The target is a bacterial molybdopterin synthase catalytic subunit, and the binder is an antibody Fv.

Target sequence: MKITCLQVNPTMYHLIQQIKKHPDYHQCGMILCHEGVVRQTSICGKKVSRLRVDVNTGALQKIIAHYQAKPGIVDVLVEIYEQVDLNVGDTIMFLVVAGDVRDNVIETLTEALNDIKTSVTTKTEYYAE

Starting design: VH: DVQLQESGPSLVKPSQTLSLTCSVTGDSDVLEQLSWIRKFPGNRLEYMGYVSLIGRTDYNPSLKSRISITRDTSKNQYYLDLNSVTTEDTATYYCANYYFYYWGQGTLVTVSA VL: DIVLTQSPATLSVTPGNSVSLSCRASQSVEGLLHWYQQKSHESPRLLIKYATRRISGIPSRFRGRGRGTRFRLSINSVETEDFGMYFCQQSSGDTLTFGGGTKLEIK

A model of the two together, with the target as the first chain:
Amino acid sequence: MKITCLQVNPTMYHLIQQIKKHPDYHQCGMILCHEGVVRQTSICGKKVSRLRVDVNTGALQKIIAHYQAKPGIVDVLVEIYEQVDLNVGDTIMFLVVAGDVRDNVIETLTEALNDIKTSVTTKTEYYAE
Amino acid sequence: DVQLQESGPSLVKPSQTLSLTCSVTGDSDVLEQLSWIRKFPGNRLEYMGYVSLIGRTDYNPSLKSRISITRDTSKNQYYLDLNSVTTEDTATYYCANYYFYYWGQGTLVTVSA
Amino acid sequence: DIVLTQSPATLSVTPGNSVSLSCRASQSVEGLLHWYQQKSHESPRLLIKYATRRISGIPSRFRGRGRGTRFRLSINSVETEDFGMYFCQQSSGDTLTFGGGTKLEIK
């Protein structure tokens, strides 16, 4: 008996492959990827044991749509792990921006990430000890 | 070169659950963000919902109490369940990829006694 | 929900002539308006994303314009393969919605 385990592809692989299926993929000169992870130390210096994220879905959809429509942008993809406990080192979110040229892509990723962090996500940190 | 195909019963009785499968071929190791759309008699299209690459769902509010979209990632299959159907749910049902660029051929589901 | 109103409901045209199809949104969708063609017994076909971006492989006779609440799809020199239904769709609101469609008939 032979059991073959298929290689499990990570979520970022699927996001990139989804972009490559975009009908305008030929216009892409850059795909820029951000993966947010749970740090061991919070901004205030406390040791984090786990993190939970809540997402305002309406706000998220509007932010994605806004940046997807910007000139030079092919796509903006976001996946956020919400309403589950995340351990230190776990992924919080993926943000992927594909577009024609570097300046457009980098600017879009920066602005979209900031908008998501300020308007979409609410984080609850749980501390060790 | 992705292909999508809907399958399931063409006739469902009122009050039952409508269950459809979308099978994705042509790219077997790649998951999809997969959407369901339906077209009523009279050519009205309605977005129903999607399931994301990490399994999050988003549903049309008009259907939220009755709809479930799930998947089997090992089979690259996506499922639509619509509970408590009425004759108003008679429509052609489509699955489509994230960009609404690849569509299945559609399957007509009639709800009648 | 954002309501999309397409007009006219039906257009009859002789091949070779040009047409313009209208889509009006009940509130601003900015540039987040997309156009589809659906021929009899076929699935919808994406033509234009973001009001003006023609999808790869779509003939240049298809042109989209508009922003905010008023959008148009123009077809220059209509060909016999162009008849069918045309739908607009918005992606700005809390849920995606489609217009009621315009039927293009070859006369």
């Amino acid at each position: 008996m032979k059991i073959t385990c298929l290689q499990v592809n990570p979520t970022m692989y699927h996001l990139i492959q989804q972009i490559k299926k975009h009908p305008d993929y030929h216009q892409c000169g850059m795909i820029l990827c951000h993966e947010g992870v749970v740090r061991q130390t919070s901004i205030c210096g406390k040791k984090v044991s786990r993190l939970r994220v809540d997402v305002n879905t309406g706000a998220l959809q509007k932010i994605i749509a806004h940046y997807q429509a910007k000139p030079g942008i092919v796509d903006v993809l976001v996946e956020i792990y919400e309403q589950v406990d995340l351990n230190v080192g776990d992924t919080i979110m993926f943000l992927v921006v594909a577009g024609d040229v570097r300046d457009n892509v980098i600017e879009t990723l920066t602005e979209a990430l900031n908008d998501i962090k300020t308007s979409v996500t609410t984080k609850t940190e749980y501390y060790a000890e | 070169d992705v292909q999508l195909q809907e399958s399931g019963p063409s006739l469902v009785k009122p009050s039952q659950t409508l269950s459809l499968t979308c099978s994705v071929t042509g790219d077997s190791d790649v998951l999809e963000q997969l959407s369901w759309i339906r077209k009523f008699p009279g050519n009205r299209l309605e977005y129903m919902g999607y399931v994301s690459l990490i399994g999050r769902t988003d549903y049309n509010p008009s259907l939220k109490s009755r709809i479930s979209i799930t998947r089997d990632t090992s089979k690259n299959q996506y499922y639509l369940d619509l509970n408590s159907v009425t004759t108003e749910d008679t429509a052609t049902y489509y699955c489509a990829n994230y960009y609404f660029y690849y569509w299945g051929q559609g399957t007509l589901v009639t709800v009648s006694a | 929900d954002i309501v999309l109103t397409q007009s006219p409901a039906t257009l009859s045209v002789t091949p070779g002539n040009s047409v313009s199809l209208s889509c009006r949104a009940s509130q601003s969708v900015e540039g987040l308006l997309h156009w589809y063609q659906q021929k009899s017994h076929e699935s919808p076909r994406l033509l234009i994303k973001y009001a003006t971006r023609r999808i790869s492989g779509i003939p240049s006779r298809f042109r989209g314009r508009g922003r905010g609440t008023r959008f148009r799809l123009s077809i220059n020199s209509v060909e016999t393969e162009d008849f069918g239904m045309y739908f607009c769709q918005q992606s700005s609101g809390d849920t995606l919605t489609f217009g009621g469609g315009t039927k293009l008939e070859i006369k």

Every structure and outcome here is computed, with no laboratory measurement behind it. Binder residues carry HC (heavy chain) or LC (light chain), and residues without a prefix belong to the target. Numbering runs sequentially along each chain and follows no antibody scheme.

In the starting model, CDR-H2 sits against the target strand bearing Glu79, with HC Leu53 reaching the helix residues His14 and Leu15. CDR-H1 follows that helix to Lys21, while CDR-H3 spans Gln18, Pro23, Asp75 and Leu77. The light chain meets Pro23 and a second helix around Ala65 and Ala69. This design is our first reference, and a variant replaces the reference only by ranking above it.

LC Leu32, in CDR-L1, rests on Ala65, while LC Ser56, in CDR-L2, grazes Pro23, Asp24 and His26. Is a variant with LC L32I and LC S56R worth synthesizing for tighter binding?

Result: Probably not; predicted binding is about the same, so the reference stays. The isoleucine reaches Ala69 as well as Ala65, and the arginine only brushes Pro23 and His26.

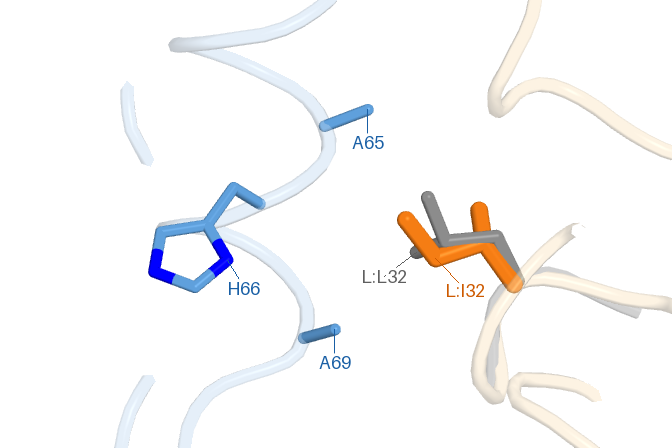
LC L32I is shown beside target Ala65, His66 and Ala69, with the old side chain gray, the new one orange and target residues blue. In every panel, a dashed line is a polar contact in that particular model; the text counts only contacts that most of the models share.

HC Leu53, in CDR-H2, packs against His14 and Leu15 and makes a backbone hydrogen bond to Glu79. LC Tyr50, in CDR-L2, lies on Gln68 and Ala69 and hydrogen bonds to Gln68. Is HC L53R with LC Y50H predicted to improve on the reference?

Result: No, it is a large step backward. The model cannot place this variant reliably on the target, so there are no new contacts to read, and either substitution could be responsible.

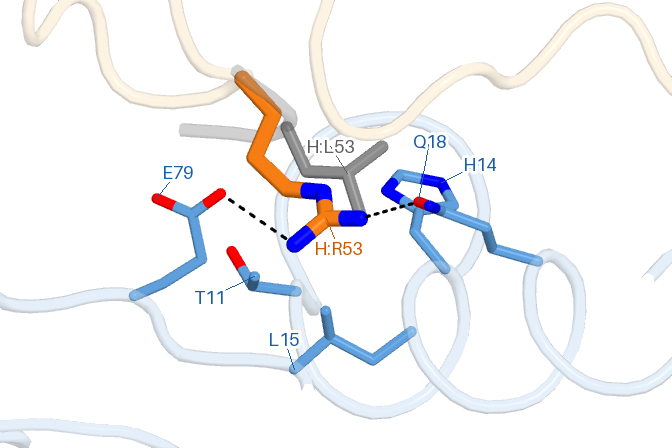
HC L53R is shown with target Thr11, His14, Leu15, Gln18 and Glu79.

Now take HC L53R alone, replacing the same leucine against His14 and Leu15. Should we be worried or hopeful?

Result: Worried; binding is predicted to worsen greatly, again with no dependable bound structure. This substitution is enough to do the damage by itself. A long, charged side chain probably cannot be accommodated where leucine tucks between helix and strand.

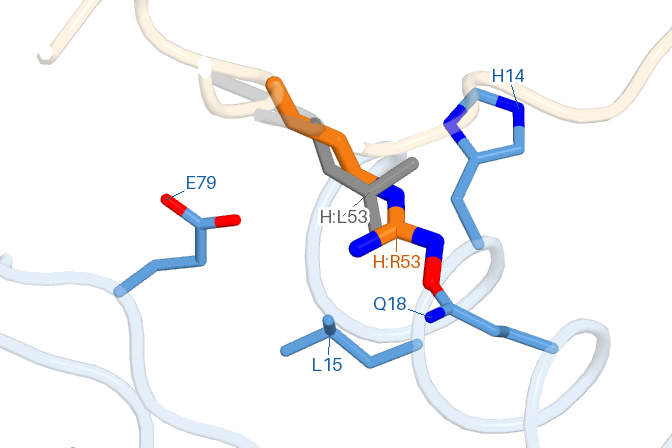
HC L53R is shown with target His14, Leu15, Gln18 and Glu79.

Next door, HC Ile54 contacts Thr11, Glu79, Ile80 and Tyr81, while LC Ser56 skims the Pro23 region. Is the binder improved by HC I54L with LC S56I?

Result: It appears not; the prediction hardly moves, and neither substitution is kept. The leucine retains the same partners and adds a backbone hydrogen bond to Glu79, and LC Ile56 settles on Pro23 and His26. Elsewhere, packing is gained at Thr57 and Gln61 but lost between HC Tyr98 and Gln18. A similar aliphatic side chain seems acceptable at HC 54.

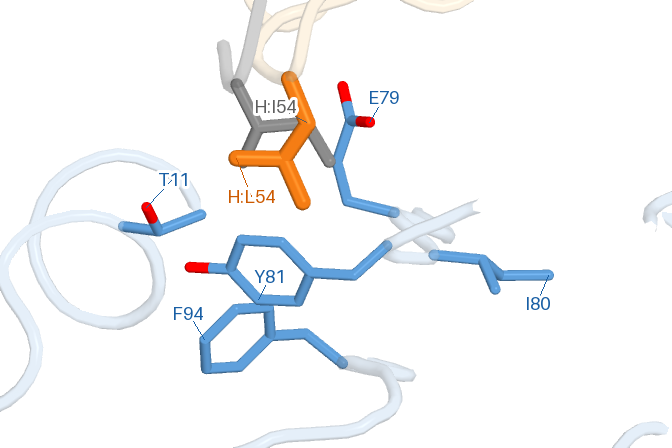
HC I54L is shown with target Thr11, Glu79, Ile80, Tyr81 and Phe94.

LC Ile55, in CDR-L2, leans on the loop residue Pro23. Is binding enhanced by LC I55L?

Result: Yes, predicted binding is enhanced, and this variant becomes the reference. Leucine still leans on Pro23, while HC Asp27 stops packing against Lys21. The contacts do not explain the gain, though leucine's different branching may fit the proline ring better.

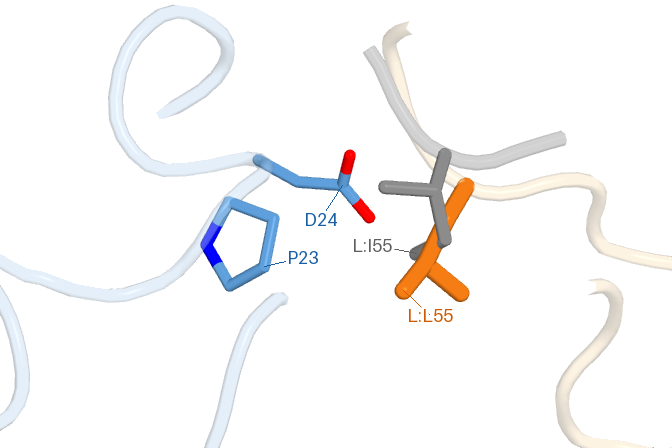
LC I55L is shown with target Pro23 and Asp24.

HC Ser52, in CDR-H2, hydrogen bonds to Glu79, and HC Tyr102, in CDR-H3, just reaches Lys21. True or false: HC S52H with HC Y102F strengthens binding?

Result: False; predicted binding is far weaker, and no convincing complex emerges. Histidine may be too bulky for the serine's place beside Glu79, but this pairing cannot separate the two substitutions.

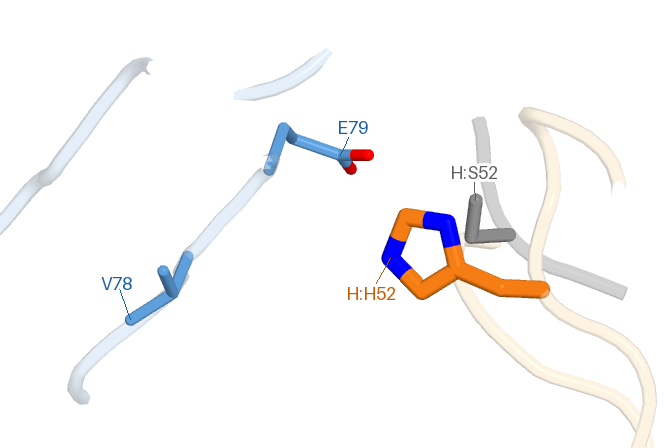
HC S52H is shown with target Val78 and Glu79.

HC Tyr50, in CDR-H2, hydrogen bonds to Gln61 in the starting model but only grazes it in the current reference. Is HC Y50V worth making for tighter binding?

Result: Probably not; modelled binding looks unchanged, and the tyrosine stays. Valine makes no lasting target contact, HC Arg56 gains packing on Glu82, and HC Ile54 loses Thr11. The ring apparently contributes little in this setting.

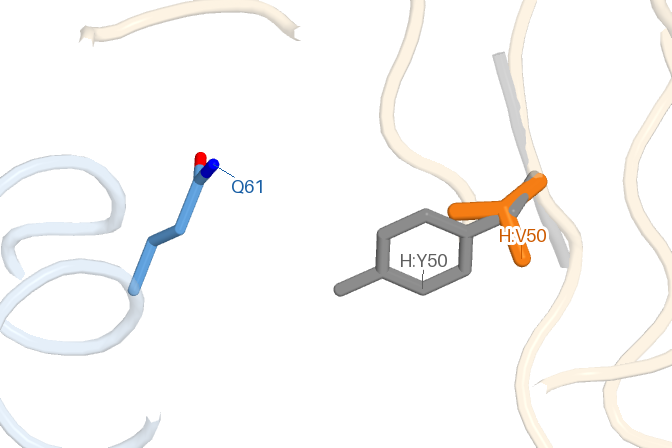
HC Y50V is shown with target Gln61.

HC Gln33, in CDR-H1, hydrogen bonds to Gln18, and HC Ile54 covers Thr11 and Glu79 through Tyr81. Would HC Q33K with HC I54E be an improvement on the reference?

Result: No, the prediction is far worse, with no trustworthy placement on the target. Glutamate would bring a negative charge close to Glu79, a plausible cause, although the lysine may also contribute.

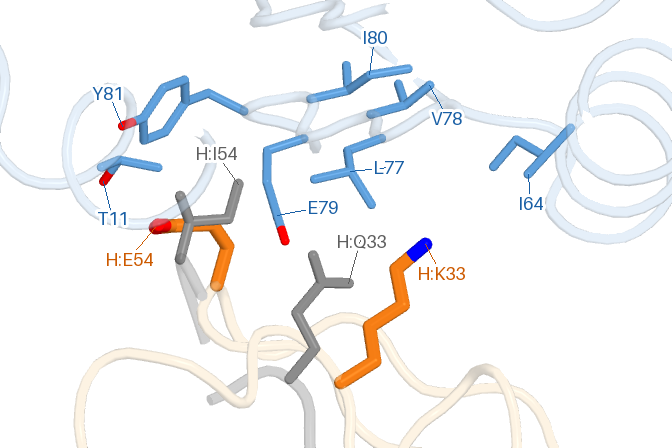
HC I54E and HC Q33K are shown with target Thr11, Ile64 and Leu77 through Tyr81.

HC Glu32, in CDR-H1, forms a salt bridge with Lys21, and HC Ile54 lies against the Glu79 strand. Is HC E32S with HC I54R cause for concern or for optimism?

Result: Concern; binding is predicted to fall sharply, and the bound arrangement is uncertain. Variants with either charge at HC 54 fare badly, which suggests a need for nonpolar packing, but each carries a second substitution that clouds the inference.

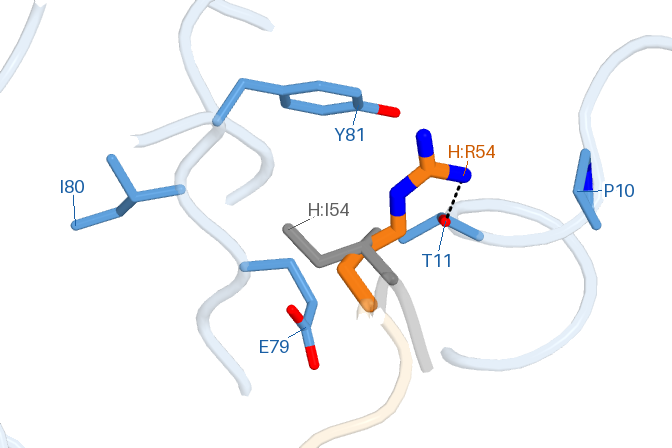
HC I54R is shown with target Pro10, Thr11, Glu79, Ile80 and Tyr81.

Back in CDR-L1, LC Leu32 touches the target helix at Ala65. Is the binder improved by LC L32F?

Result: It appears not; predicted binding worsens. Phenylalanine contacts His66 and Ala69 in addition to Ala65, so touching more residues need not mean fitting better. The rigid ring may be too large to sit comfortably against this helix face.

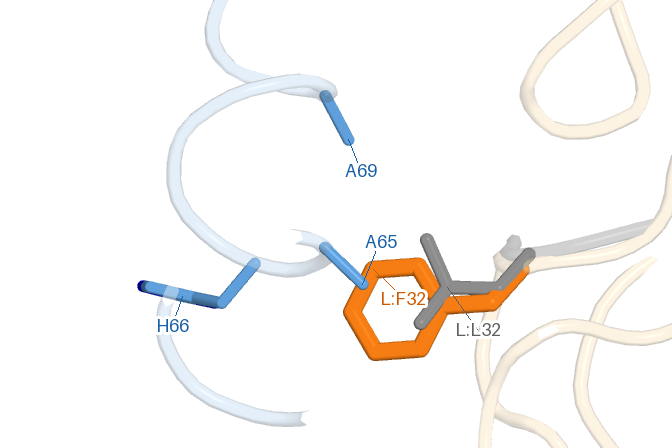
LC L32F is shown with target Ala65, His66 and Ala69.

HC Ile54 still packs against Thr11, Glu79, Ile80 and Tyr81. Is binding enhanced by HC I54Y alone?

Result: No, it is predicted to be greatly diminished, and the model settles on no reliable complex. Since tyrosine is uncharged, charge cannot be the whole story here. With leucine tolerated, the site probably favors a medium-sized aliphatic side chain.

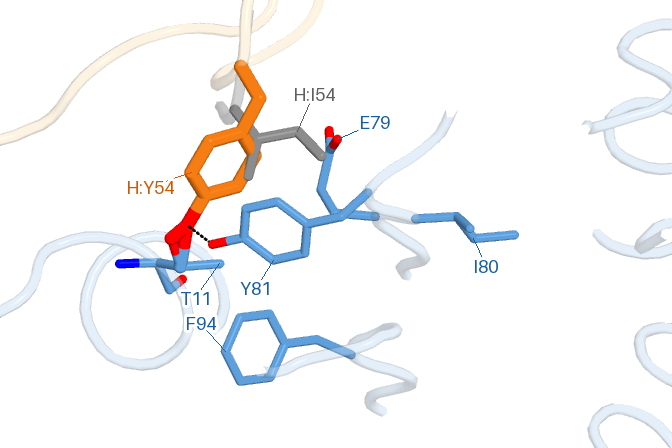
HC I54Y is shown with target Thr11, Glu79, Ile80, Tyr81 and Phe94.

HC Leu31, in CDR-H1, rests against His14 and makes a backbone hydrogen bond to it. True or false: HC L31H strengthens binding?

Result: False; computed binding is essentially unchanged, and leucine is retained. Histidine keeps those contacts and adds a hydrogen bond to His14 and a backbone one to Gln18. CDR-H3 meanwhile gains packing at Leu77 and His22 but loses contacts with Gln18 and Gln68, so the changes may cancel.

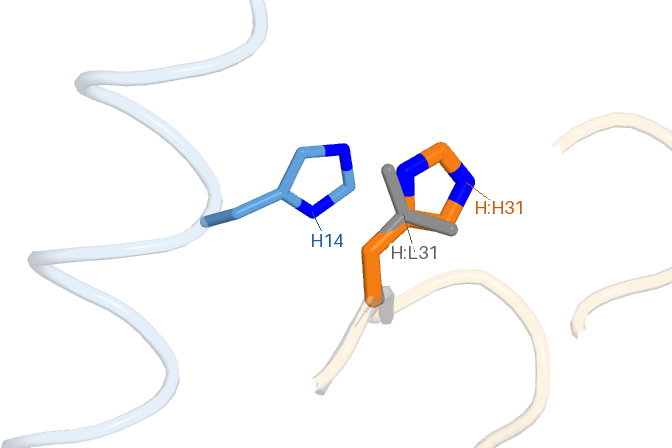
HC L31H is shown with target His14.

In the reference, HC Glu32 pairs with Lys21 and LC Leu32 sits on Ala65. Is HC E32F with LC L32I worth synthesizing?

Result: Yes, likely so; predicted binding improves, and both substitutions enter the reference. Phenylalanine gives up the salt bridge and only brushes Gln18, while isoleucine stays on Ala65. HC Tyr99 shifts from Gln18 to Gln68, HC Asp58 gains Thr57, and HC Ile54 loses Thr11. The benefit may come from this wider resettling, and neither substitution can be credited alone.

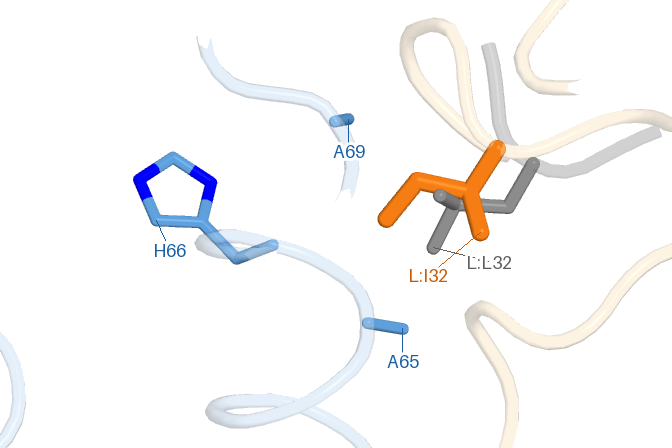
LC L32I is shown with target Ala65, His66 and Ala69.

LC Tyr50 lies across Gln68 and Ala69, with a hydrogen bond to Gln68. Is LC Y50Q predicted to improve on the reference?

Result: Yes, it is an improvement and is carried forward. Glutamine keeps only the Ala69 contact, HC Phe32 now packs against Gln18, and LC Lys49 loses a hydrogen bond to His22. These contacts offer no clear explanation, though a slimmer side chain might let the Fv seat better.

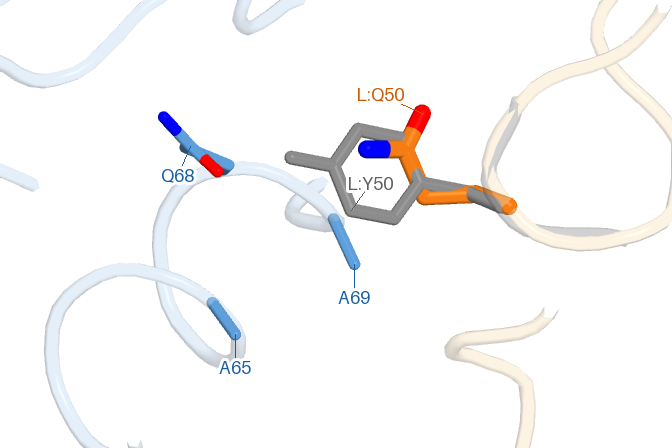
LC Y50Q is shown with target Ala65, Gln68 and Ala69.

HC Ser52 offers its hydroxyl to Glu79. Should HC S52L worry or encourage us?

Result: It should worry us; predicted binding is far worse, with no credible docked structure. Leucine cannot make the side-chain hydrogen bond and needs more room. Together with the earlier histidine variant, this suggests that the position needs a small polar residue.

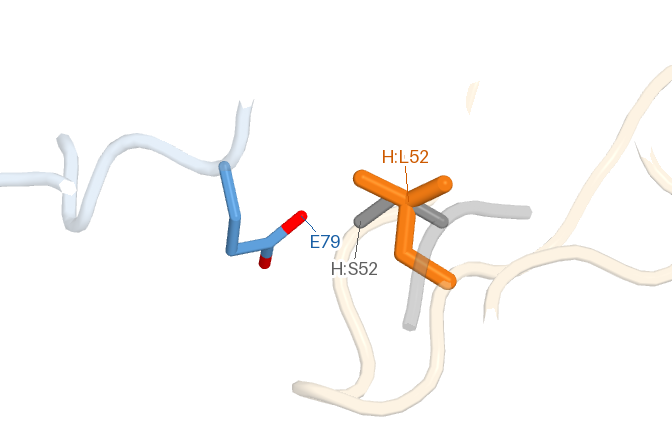
HC S52L is shown with target Glu79.

HC Arg56, in CDR-H2, packs against Val55 and Glu82, hydrogen bonds to Thr57 and forms a salt bridge with Glu82. Is the binder improved by HC R56L?

Result: It appears not; modelled binding worsens, so arginine stays. Leucine keeps only the packing on Glu82. HC Asp58 also loses Thr57 and Gln61, and HC Phe32 loses Gln18. New contacts at Lys21, Thr11 and Gln68 apparently cannot make up for arginine's charge and reach.

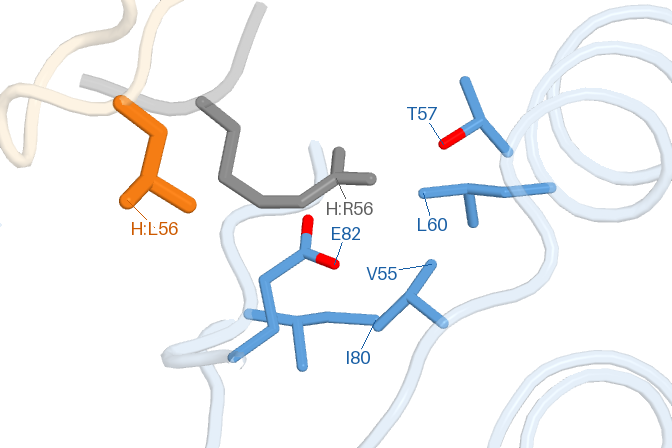
HC R56L is shown with target Val55, Thr57, Leu60, Ile80 and Glu82.

HC Asp58, in CDR-H2, touches Thr57 and hydrogen bonds to Gln61. HC Tyr98, in CDR-H3, touches Leu77 and hydrogen bonds to Gln68. Is binding enhanced by HC D58Y with HC Y98H?

Result: Yes, predicted binding is enhanced, and both are kept. HC Tyr58 lies against Thr57 and Gln61, and HC Tyr50 now packs against Gln61 and hydrogen bonds to it. HC His98 hydrogen bonds to Gln18 and Asp75 while resting on Asp75 and Leu77. Broader helix coverage and a compact polar link between helix and strand could each help, but their effects are not separated.

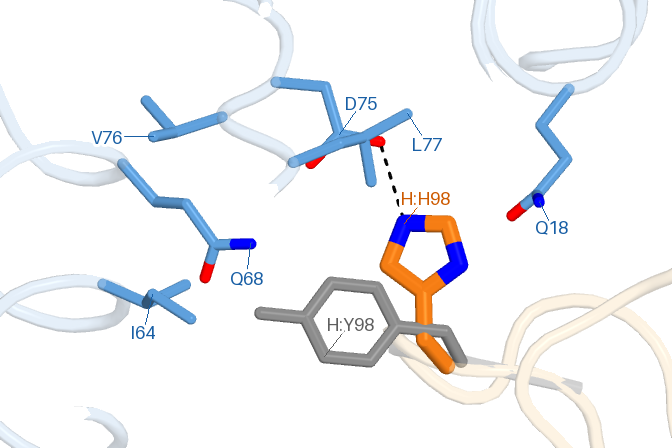
HC Y98H is shown with target Gln18, Ile64, Gln68, Asp75, Val76 and Leu77.

That variant is the best overall. It carries HC E32F, HC D58Y, HC Y98H, LC L32I, LC Y50Q and LC I55L, ranks far above the starting design, and has a confidently predicted interface.

Final design: VH: DVQLQESGPSLVKPSQTLSLTCSVTGDSDVLFQLSWIRKFPGNRLEYMGYVSLIGRTYYNPSLKSRISITRDTSKNQYYLDLNSVTTEDTATYYCANHYFYYWGQGTLVTVSA VL: DIVLTQSPATLSVTPGNSVSLSCRASQSVEGILHWYQQKSHESPRLLIKQATRRLSGIPSRFRGRGRGTRFRLSINSVETEDFGMYFCQQSSGDTLTFGGGTKLEIK

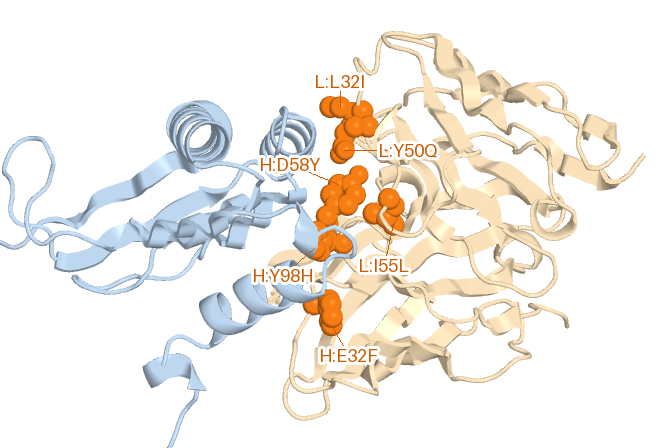
The final complex is shown with the target pale blue, the binder pale orange and side chains that differ from the start as orange spheres.

What does this target want from a binder? Above all, the predictions favor preserving the CDR-H2 grip around Glu79: a small hydrogen-bonding serine at HC 52, leucine at HC 53 against His14 and Leu15, isoleucine or leucine at HC 54, and arginine at HC 56 to pair with Glu82. Around that core, they favor leucine at LC 55 on Pro23 and glutamine at LC 50 on Ala69. They also favor two pairs, supported only as pairs: aromatic HC Phe32 with aliphatic LC Ile32, and HC Tyr58 on Thr57 and Gln61 with HC His98 linking Gln18 to Asp75.

The predictions argue against bulk at HC 52, arginine at HC 53, tyrosine and probably either charge at HC 54, leucine in place of HC Arg56, and phenylalanine at LC 32. Extra contacts alone are a poor guide on this surface, where the models seem to reward side chains whose size and shape suit the space.